Biochemist: Which surface of tRNA (adenine(22)-N(1))-methyltransferase does this nanobody cover?

The target: MKAKISKRLKLVASFLSTGAKFADIGSDHAYLPCYVCQKDPTATAVAGEVNVGPFQRAIETVKAYGLEQQIDVRLGNGLEVFEAEEVNQLVIAGMGGSLIHDILESGKTKLTSVEQIIAQPNVDARAVRKWMIHHGFTITDEDIIEENRHCYEIINAKRLDTPDNKQLDEKDLLFGPILLRSKPPAFYKKWNEEARKLEYVLQQLKQAKQVDQKKYEQFTKEWRWMKEVLSNEAGTYYS

The starting nanobody: EVQLVESGGGVVQPGGSLRLSCVASRITVSKSTMAWYRQTPGNQRDWLATIARFGSKNYADSVKGRFTVSRDNAKNTVYLQMNSLRPEDTALYYCRDVFFDYWGQGTLVTVSS

Co-folded model of the target and the binder:
């Protein structure tokens, strides 16, 4: 029986080390752990579910694929599903960035053995990047993929033996320090869409009777950043 | 669309060496989990070696110490260095993008004795 997952989750899987000992937080029926462990018999996973219904369905899925020896499904809130030292990689995908931030912050004492975090925020990737750089992780890789007319960012961060202490600026946090250099087609699609949405918001604020001037100035600044990054070609800075 | 093209197969004596190459197009090997498999007639494909996105490597017990997987990111190419070859290593060798399930056409290795 062959597991099916989205292209987005296939890309998330591609960030894992071979033989990974990983946790998948808020696993959707444990499909990602099953997909990985079916292809790597040396990998092990904790599949975390916060609600009983999804927890029971994840157990059924793992059993249906015959992967009980590699995958442990656990009921719990966020990072409560594993103990420190149990896993070396963390997957947290398919959530808003503020929820990912809160889960990481709430369970940060569980992350001592975690060498790598693979996050896929559906929105507000900036919040996730900010948390990572303030908590001993270096953003080492990023990607962005279009699926079903939506663009999804993936952020990979590692604990490095020689930490890179380069401070990221607000543009790096908003757009992604790695994505700013690579600018794949989905990057342009995402930020063209975001620029159009922001332009519409700015027009509505301009027409409002009570304009929050600080909000208007902040959105104008971000809109200008979007136009700037969209006008620069990938890889042209150093040729 | 995506193509994986293996090469470097051939006939070699027991104890000999070969280096297989897998050139990828329309994917980036440095952003992929790439693996080598082999198949004899009438049997399923056997996993041999994997190289993951960030360079971690793993090997099947049957080839540990004899085979080495590596890649050249500038050439978008994955390699399998095969040393101390044995008659049982005779097979069709495949390159795979593991998580996106792309396969090459295979290259034949024959270890004659």
């Amino acid at each position: 029986m062959k597991a099916k997952i989205s292209k987005r989750l296939k890309l998330v899987a591609s960030f894992l080390s071979t033989g990974a000992k990983f946790a998948d937080i808020g696993s959707d029926h444990a499909y990602l752990p099953c997909y990985v462990c079916q292809k790597d018999p040396t990998a092990t996973a904790v599949a975390g579910e916060v609600n009983v219904g999804p927890f029971q369905r994840a157990i059924e899925t793992v059993k249906a694929y015959g992967l009980e020896q590699q995958i442990d499904v656990r009921l719990g809130n966020g990072l409560e599903v594993f103990e420190a030292e149990e896993v070396n990689q963390l997957v947290i995908a398919g959530m808003g960035g503020s929820l990912i931030h809160d889960i990481l912050e709430s369970g940060k004492t569980k992350l001592t053995s975690v060498e790598q975090i693979i996050a896929q925020p559906n929105v507000d990737a900036r919040a996730v990047r900010k948390w990572m750089i303030h908590h001993g992780f270096t953003i080492t890789d990023e990607d962005i993929i279009e699926e079903n007319r939506h663009c999804y960012e993936i952020i990979n961060a590692k604990r490095l033996d020689t930490p890179d202490n380069k401070q990221l600026d607000e543009k790096d946090l908003l757009f992604g320090p790695i994505l700013l250099r690579s600018k794949p087609p989905a990057f342009y699609k995402k930020w063209n869409e975001e620029a159009r949405k922001l332009e519409y918001v700015l027009q509505q604020l301009k027409q409002a009777k009570q304009v929050d001037q600080k909000k208007y100035e902040q959105f104008t600044k971000e809109w200008r950043w979007m136009k700037e990054v969209l006008s620069n070609e990938a890889g042209t800075y150093y040729s | 669309e995506v193509q994986l093209v293996e090469s470097g197969g051939g006939v070699v004596q027991p104890g000999g060496s070969l280096r297989l190459s897998c050139v990828a197009s329309r994917i980036t090997v440095s952003k992929s989990t790439m693996a080598w498999y082999r198949q004899t007639p009438g049997n399923q494909r056997d996993w041999l070696a994997t190289i993951a996105r960030f360079g971690s490597k793993n090997y099947a017990d049957s080839v540990k110490g004899r085979f080495t997987v590596s890649r050249d990111n500038a050439k978008n190419t994955v390699y399998l260095q095969m040393n101390s070859l044995r008659p049982e290593d005779t097979a069709l060798y495949y390159c795979r993008d593991v998580f996106f399930d792309y396969w090459g056409q295979g290259t034949l290795v024959t270890v004659s004795s």

Structural biologist: It covers two helices, their adjoining loops and a patch of strands. Numbering each chain sequentially, without an antibody scheme, CDR3 meets the target's helices around Lys10 and Lys39, while CDR2 reaches target Phe15, Thr18, Thr42 and Asp141. All structures and substitution effects here come from computational prediction, not measurement.

Biochemist: What does R26N/K57I do?

Structural biologist: Its predicted effect is positive, and this mutant becomes the parent. Binder position 26 in CDR1 has no stable target contact before or after, and position 57 in CDR2 only grazes target Thr18 either way. Binder Val98 loses a backbone hydrogen bond to target Lys39. These contacts don't explain the gain.

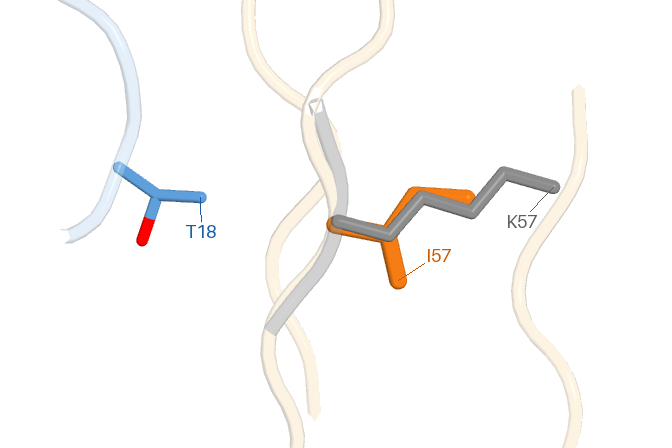
K57I beside target Thr18, with the old side chain gray, the new one orange and target residues blue. These views use one predicted model apiece and draw its polar contacts as dashes; the description keeps to bonds found in a majority of the models.

Biochemist: And F99Y, in CDR3?

Structural biologist: The predicted effect is neutral, so the parent stays. Either ring rests against target Ala13, Ser14, Tyr35, Val36 and Lys39, and the backbone hydrogen bond to Tyr35 persists. The added hydroxyl seems tolerated without finding a partner.

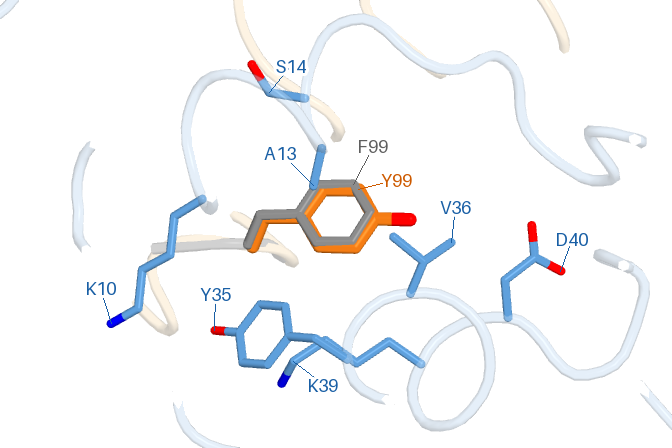
F99Y among target Ala13, Ser14, Tyr35, Val36 and Lys39.

Biochemist: What about N58D/F100L?

Structural biologist: The predicted effect is strongly negative. In the parent, Asn58 lies against target Thr18 and hydrogen-bonds to Thr42, while binder Phe100 covers target Lys10 and Leu11. The mutant cannot be placed reliably. Aspartate lacks the amide's hydrogen-bond donor and leucine offers less surface, so either could be responsible.

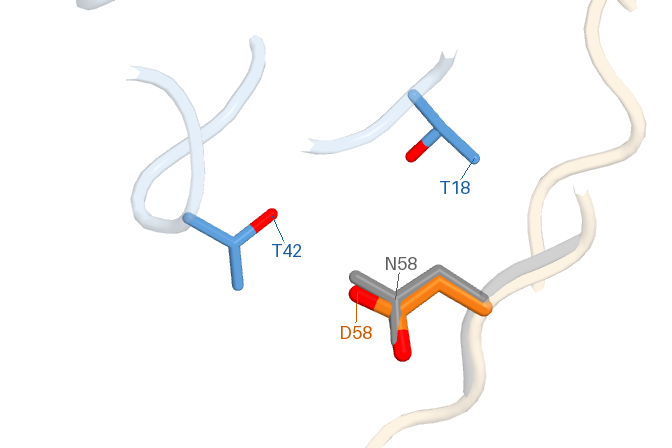
N58D overlaid on the parent's pose, near target Thr18 and Thr42.

Biochemist: How does F99W fare?

Structural biologist: It has a negative predicted effect. Tryptophan keeps phenylalanine's contacts and adds a hydrogen bond to the backbone of target Ala13, but binder Arg53 loses the salt bridge it makes to target Asp141 in the parent. Perhaps the larger ring shifts how the nanobody sits.

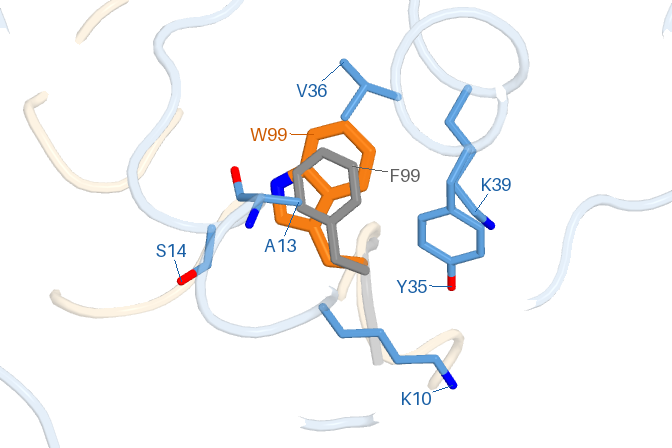
F99W beside target Ala13, Ser14, Tyr35 and Lys39.

Biochemist: What happens with I57N/N58G?

Structural biologist: A large negative effect is predicted. Position 57 loses its light touch on target Thr18, and Gly58 merely brushes that residue, with no bond to Thr42. Binder Arg53 and Ser56 also lose hydrogen bonds to target Ser14 and Thr18, respectively, although Val98 regains its backbone bond. Glycine's flexibility may loosen CDR2, but neither substitution is isolated.

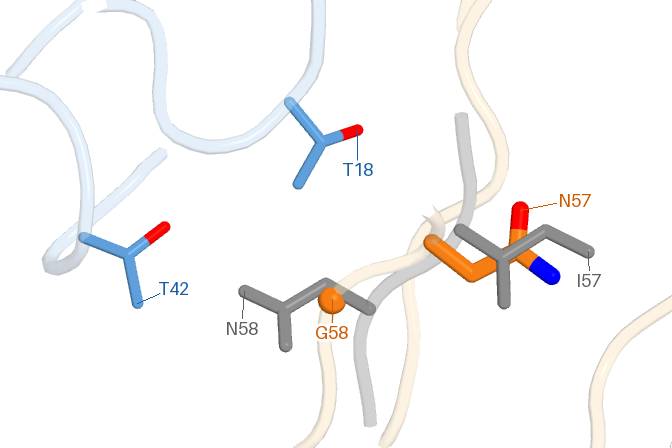
I57N/N58G beside target Thr18 and Thr42.

Biochemist: And F54L/F99W?

Structural biologist: Together their predicted effect is neutral, leaving the parent unchanged. Binder Phe54 contacts target Phe15, Gln116, Asp141, Asn156 and Lys158; leucine keeps only Phe15 and Asp141. Trp99 retains the old ring's contacts, and binder Arg53 switches its salt bridge from target Asp141 to Asp143. Since F99W alone is unfavorable, the smaller residue at 54 appears to compensate.

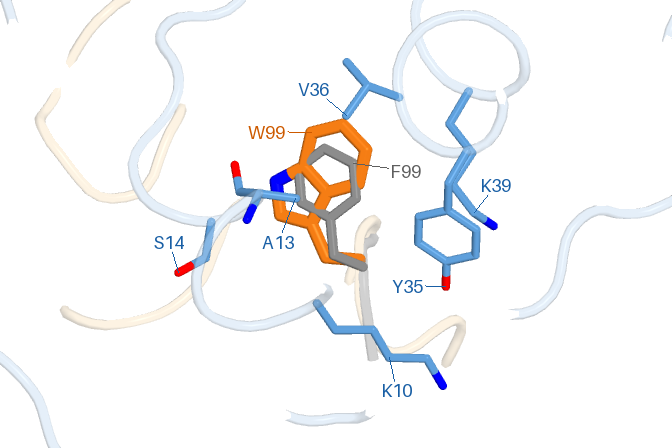
F99W with target Ala13, Ser14, Tyr35 and Val36.

Biochemist: What does V98E/F99W give?

Structural biologist: A strongly negative predicted effect. The parent's Val98 and Phe99 both lean on target Lys39, and the mutant has no dependable pose. It fares worse than F99W alone, suggesting that glutamate replaces valine's nonpolar contact poorly, even beside a lysine.

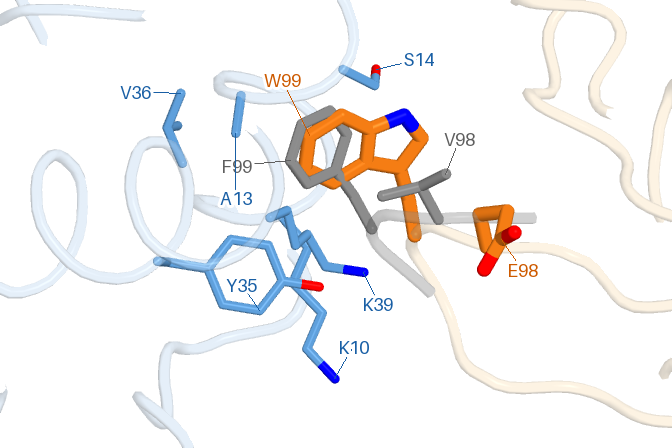
V98E/F99W near target Tyr35, Val36 and Lys39.

Biochemist: How about K31E/N58D?

Structural biologist: The predicted effect is strongly negative here too. Binder Lys31 only skims target Ser14 in the parent, whereas Asn58 bonds to target Thr42. The new contacts are uncertain. Both mutants carrying Asp58 do badly, which casts suspicion on it, but the charge reversal at 31 could contribute.

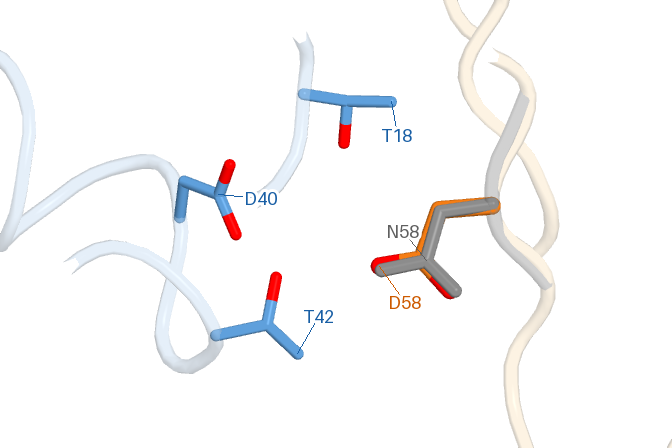
N58D overlaid on the parent's pose, near target Thr18, Asp40 and Thr42.

Biochemist: And F99G/D101E?

Structural biologist: That pair's predicted effect is sharply negative, with no trustworthy placement. Glycine removes the ring that spans both target helices, and glutamate lengthens the side chain that forms a salt bridge with target Lys39. Losing the ring is chemically more drastic, though their contributions can't be separated.

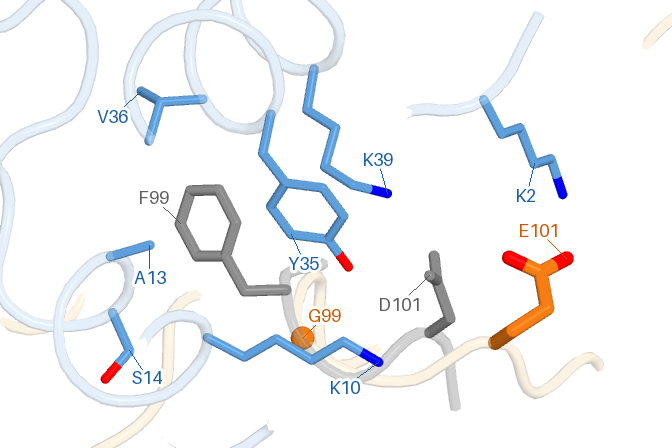
F99G/D101E overlaid on the parent's pose, near target Ala13, Tyr35 and Lys39.

Biochemist: What comes of R53H/F99Y?

Structural biologist: The prediction is a large negative effect. Binder Arg53 hydrogen-bonds to target Ser14, rests on Phe15 and pairs with Asp141. Histidine keeps the Phe15 contact but loses Ser14, and offers Asp141 only a hydrogen bond. Tyr99 preserves its position's contacts and is neutral alone, so the shorter, mostly uncharged histidine is the likely cause.

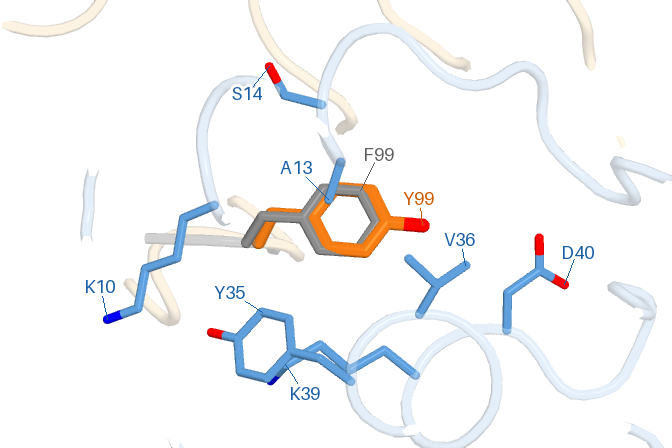
F99Y with target Ala13, Tyr35, Lys39 and Asp40.

Biochemist: What about F54G?

Structural biologist: Its predicted effect is positive, and Gly54 joins the parent. The ring's broad contacts give way to a slight touch on target Lys158. Binder Arg53 loses its hydrogen bonds to target Ser14 but now lies against it and pairs with both Asp141 and Asp143, while binder Thr33 gains a hydrogen bond to the Ser14 backbone. Removing the ring may let its neighbors settle better, which also fits leucine's apparent compensation.

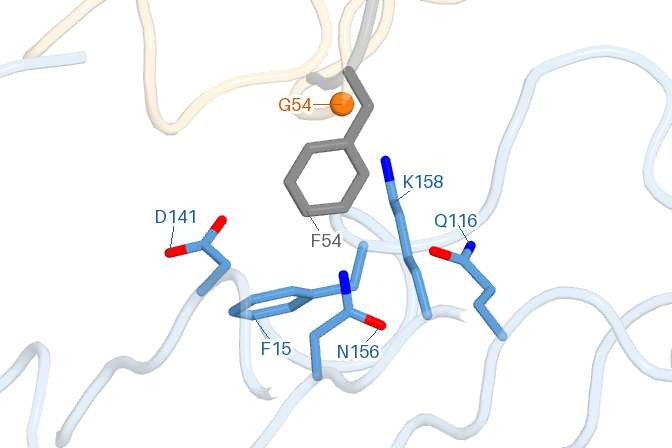
F54G beside target Phe15, Gln116, Asp141, Asn156 and Lys158.

Biochemist: And R53W/F100W on that parent?

Structural biologist: The predicted effect is heavily negative, and no reliable pose emerges. Tryptophan cannot reproduce arginine's salt bridges to target Asp141 and Asp143, and at binder position 100 it may be too bulky against target Lys10 and Leu11. Either could account for the loss.

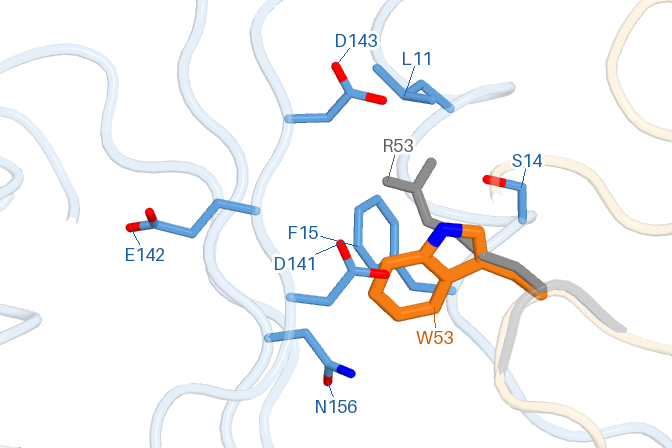
R53W overlaid on the parent's pose, near target Phe15, Asp141 and Asp143.

Biochemist: What does R96W do?

Structural biologist: It gives a negative predicted effect. Binder Arg96 in CDR3 holds a positive charge near target Lys39, while tryptophan just grazes that lysine. Any relief from repulsion may be outweighed by the ring's bulk, though the contacts show no clear cause.

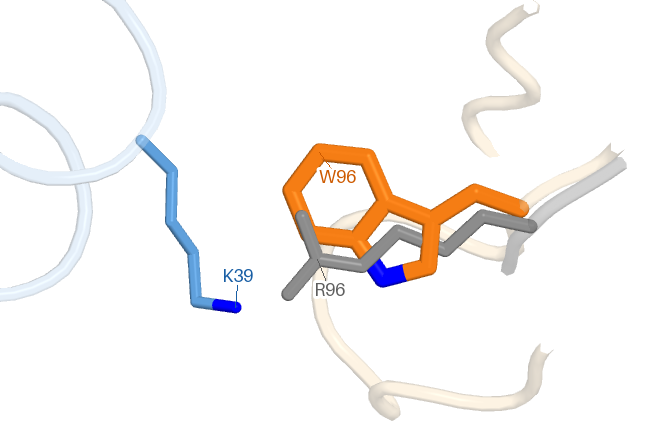
R96W beside target Lys39.

Biochemist: And R96A/F99Y?

Structural biologist: Here the predicted effect is positive, and both substitutions enter the parent. Ala96 makes no lasting target contact and removes the like charge beside target Lys39, while Tyr99 keeps phenylalanine's contacts. Because F99Y is neutral in an earlier parent, the gain plausibly comes from removing that charge without tryptophan's bulk, although R96A is not examined alone.

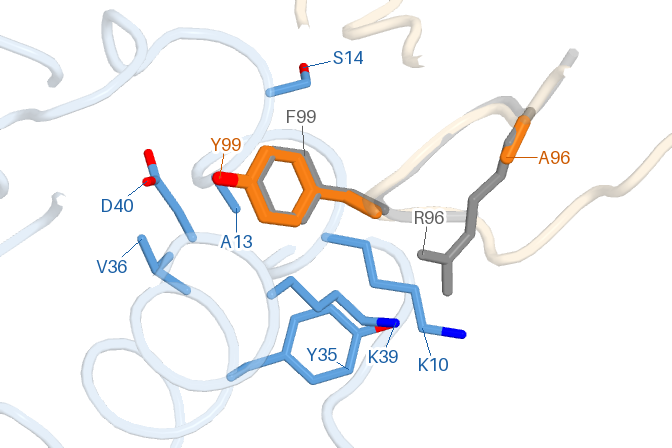
R96A/F99Y near target Tyr35, Val36, Lys39 and Asp40.

Biochemist: How does Y99R/F100Q fare?

Structural biologist: Its predicted effect is strongly negative, and its placement is unresolved. Both rings that cover the target's helices become flexible polar side chains. Lost packing probably matters, and the arginine may also be repelled by target Lys10 and Lys39.

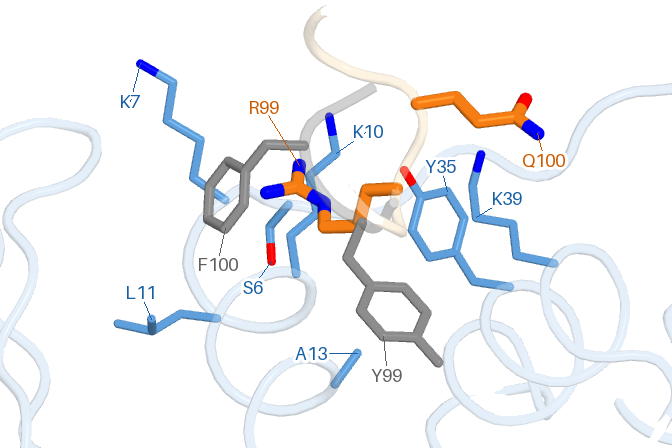
Y99R/F100Q overlaid on the parent's pose, near target Lys10, Leu11, Tyr35 and Lys39.

Biochemist: Which design is best overall?

Structural biologist: The one carrying R26N/F54G/K57I/R96A/F99Y. It is predicted to be far better than the start, with a confidently modelled interface.

Its sequence: EVQLVESGGGVVQPGGSLRLSCVASNITVSKSTMAWYRQTPGNQRDWLATIARGGSINYADSVKGRFTVSRDNAKNTVYLQMNSLRPEDTALYYCADVYFDYWGQGTLVTVSS

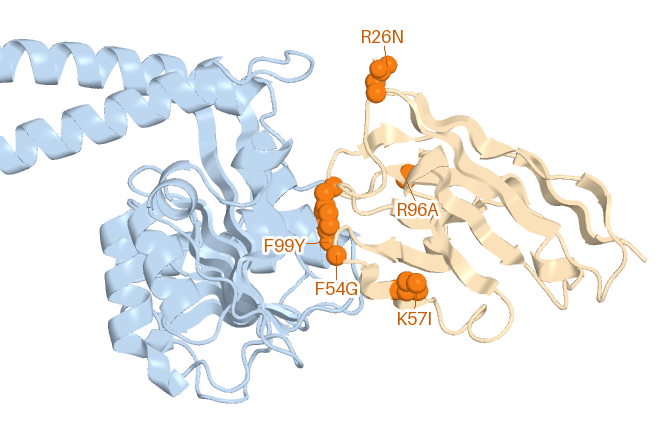
The final complex, with the target pale blue, the binder pale orange and side chains that differ from the start as orange spheres.

Biochemist: So what does this target want from a binder?

Structural biologist: Against the helices, the predictions favor two aromatic residues in CDR3: phenylalanine or tyrosine at 99, and phenylalanine at 100 over target Lys10 and Leu11. Around target Lys39, they favor the binder's nonpolar Val98, acidic Asp101 and a small, uncharged residue at 96.

In CDR2, they favor Arg53 reaching target Asp141 and Asp143, with glycine beside it at 54. The binder's small polar Ser56 and Asn58 supply hydrogen bonds to the target's Thr18 backbone and Thr42, respectively.

They disfavor tryptophan at 96, or on its own at 99. Replacing binder Arg53 or Asn58, putting glutamate at 98 and removing the CDR3 rings also look costly, although that evidence comes from paired substitutions.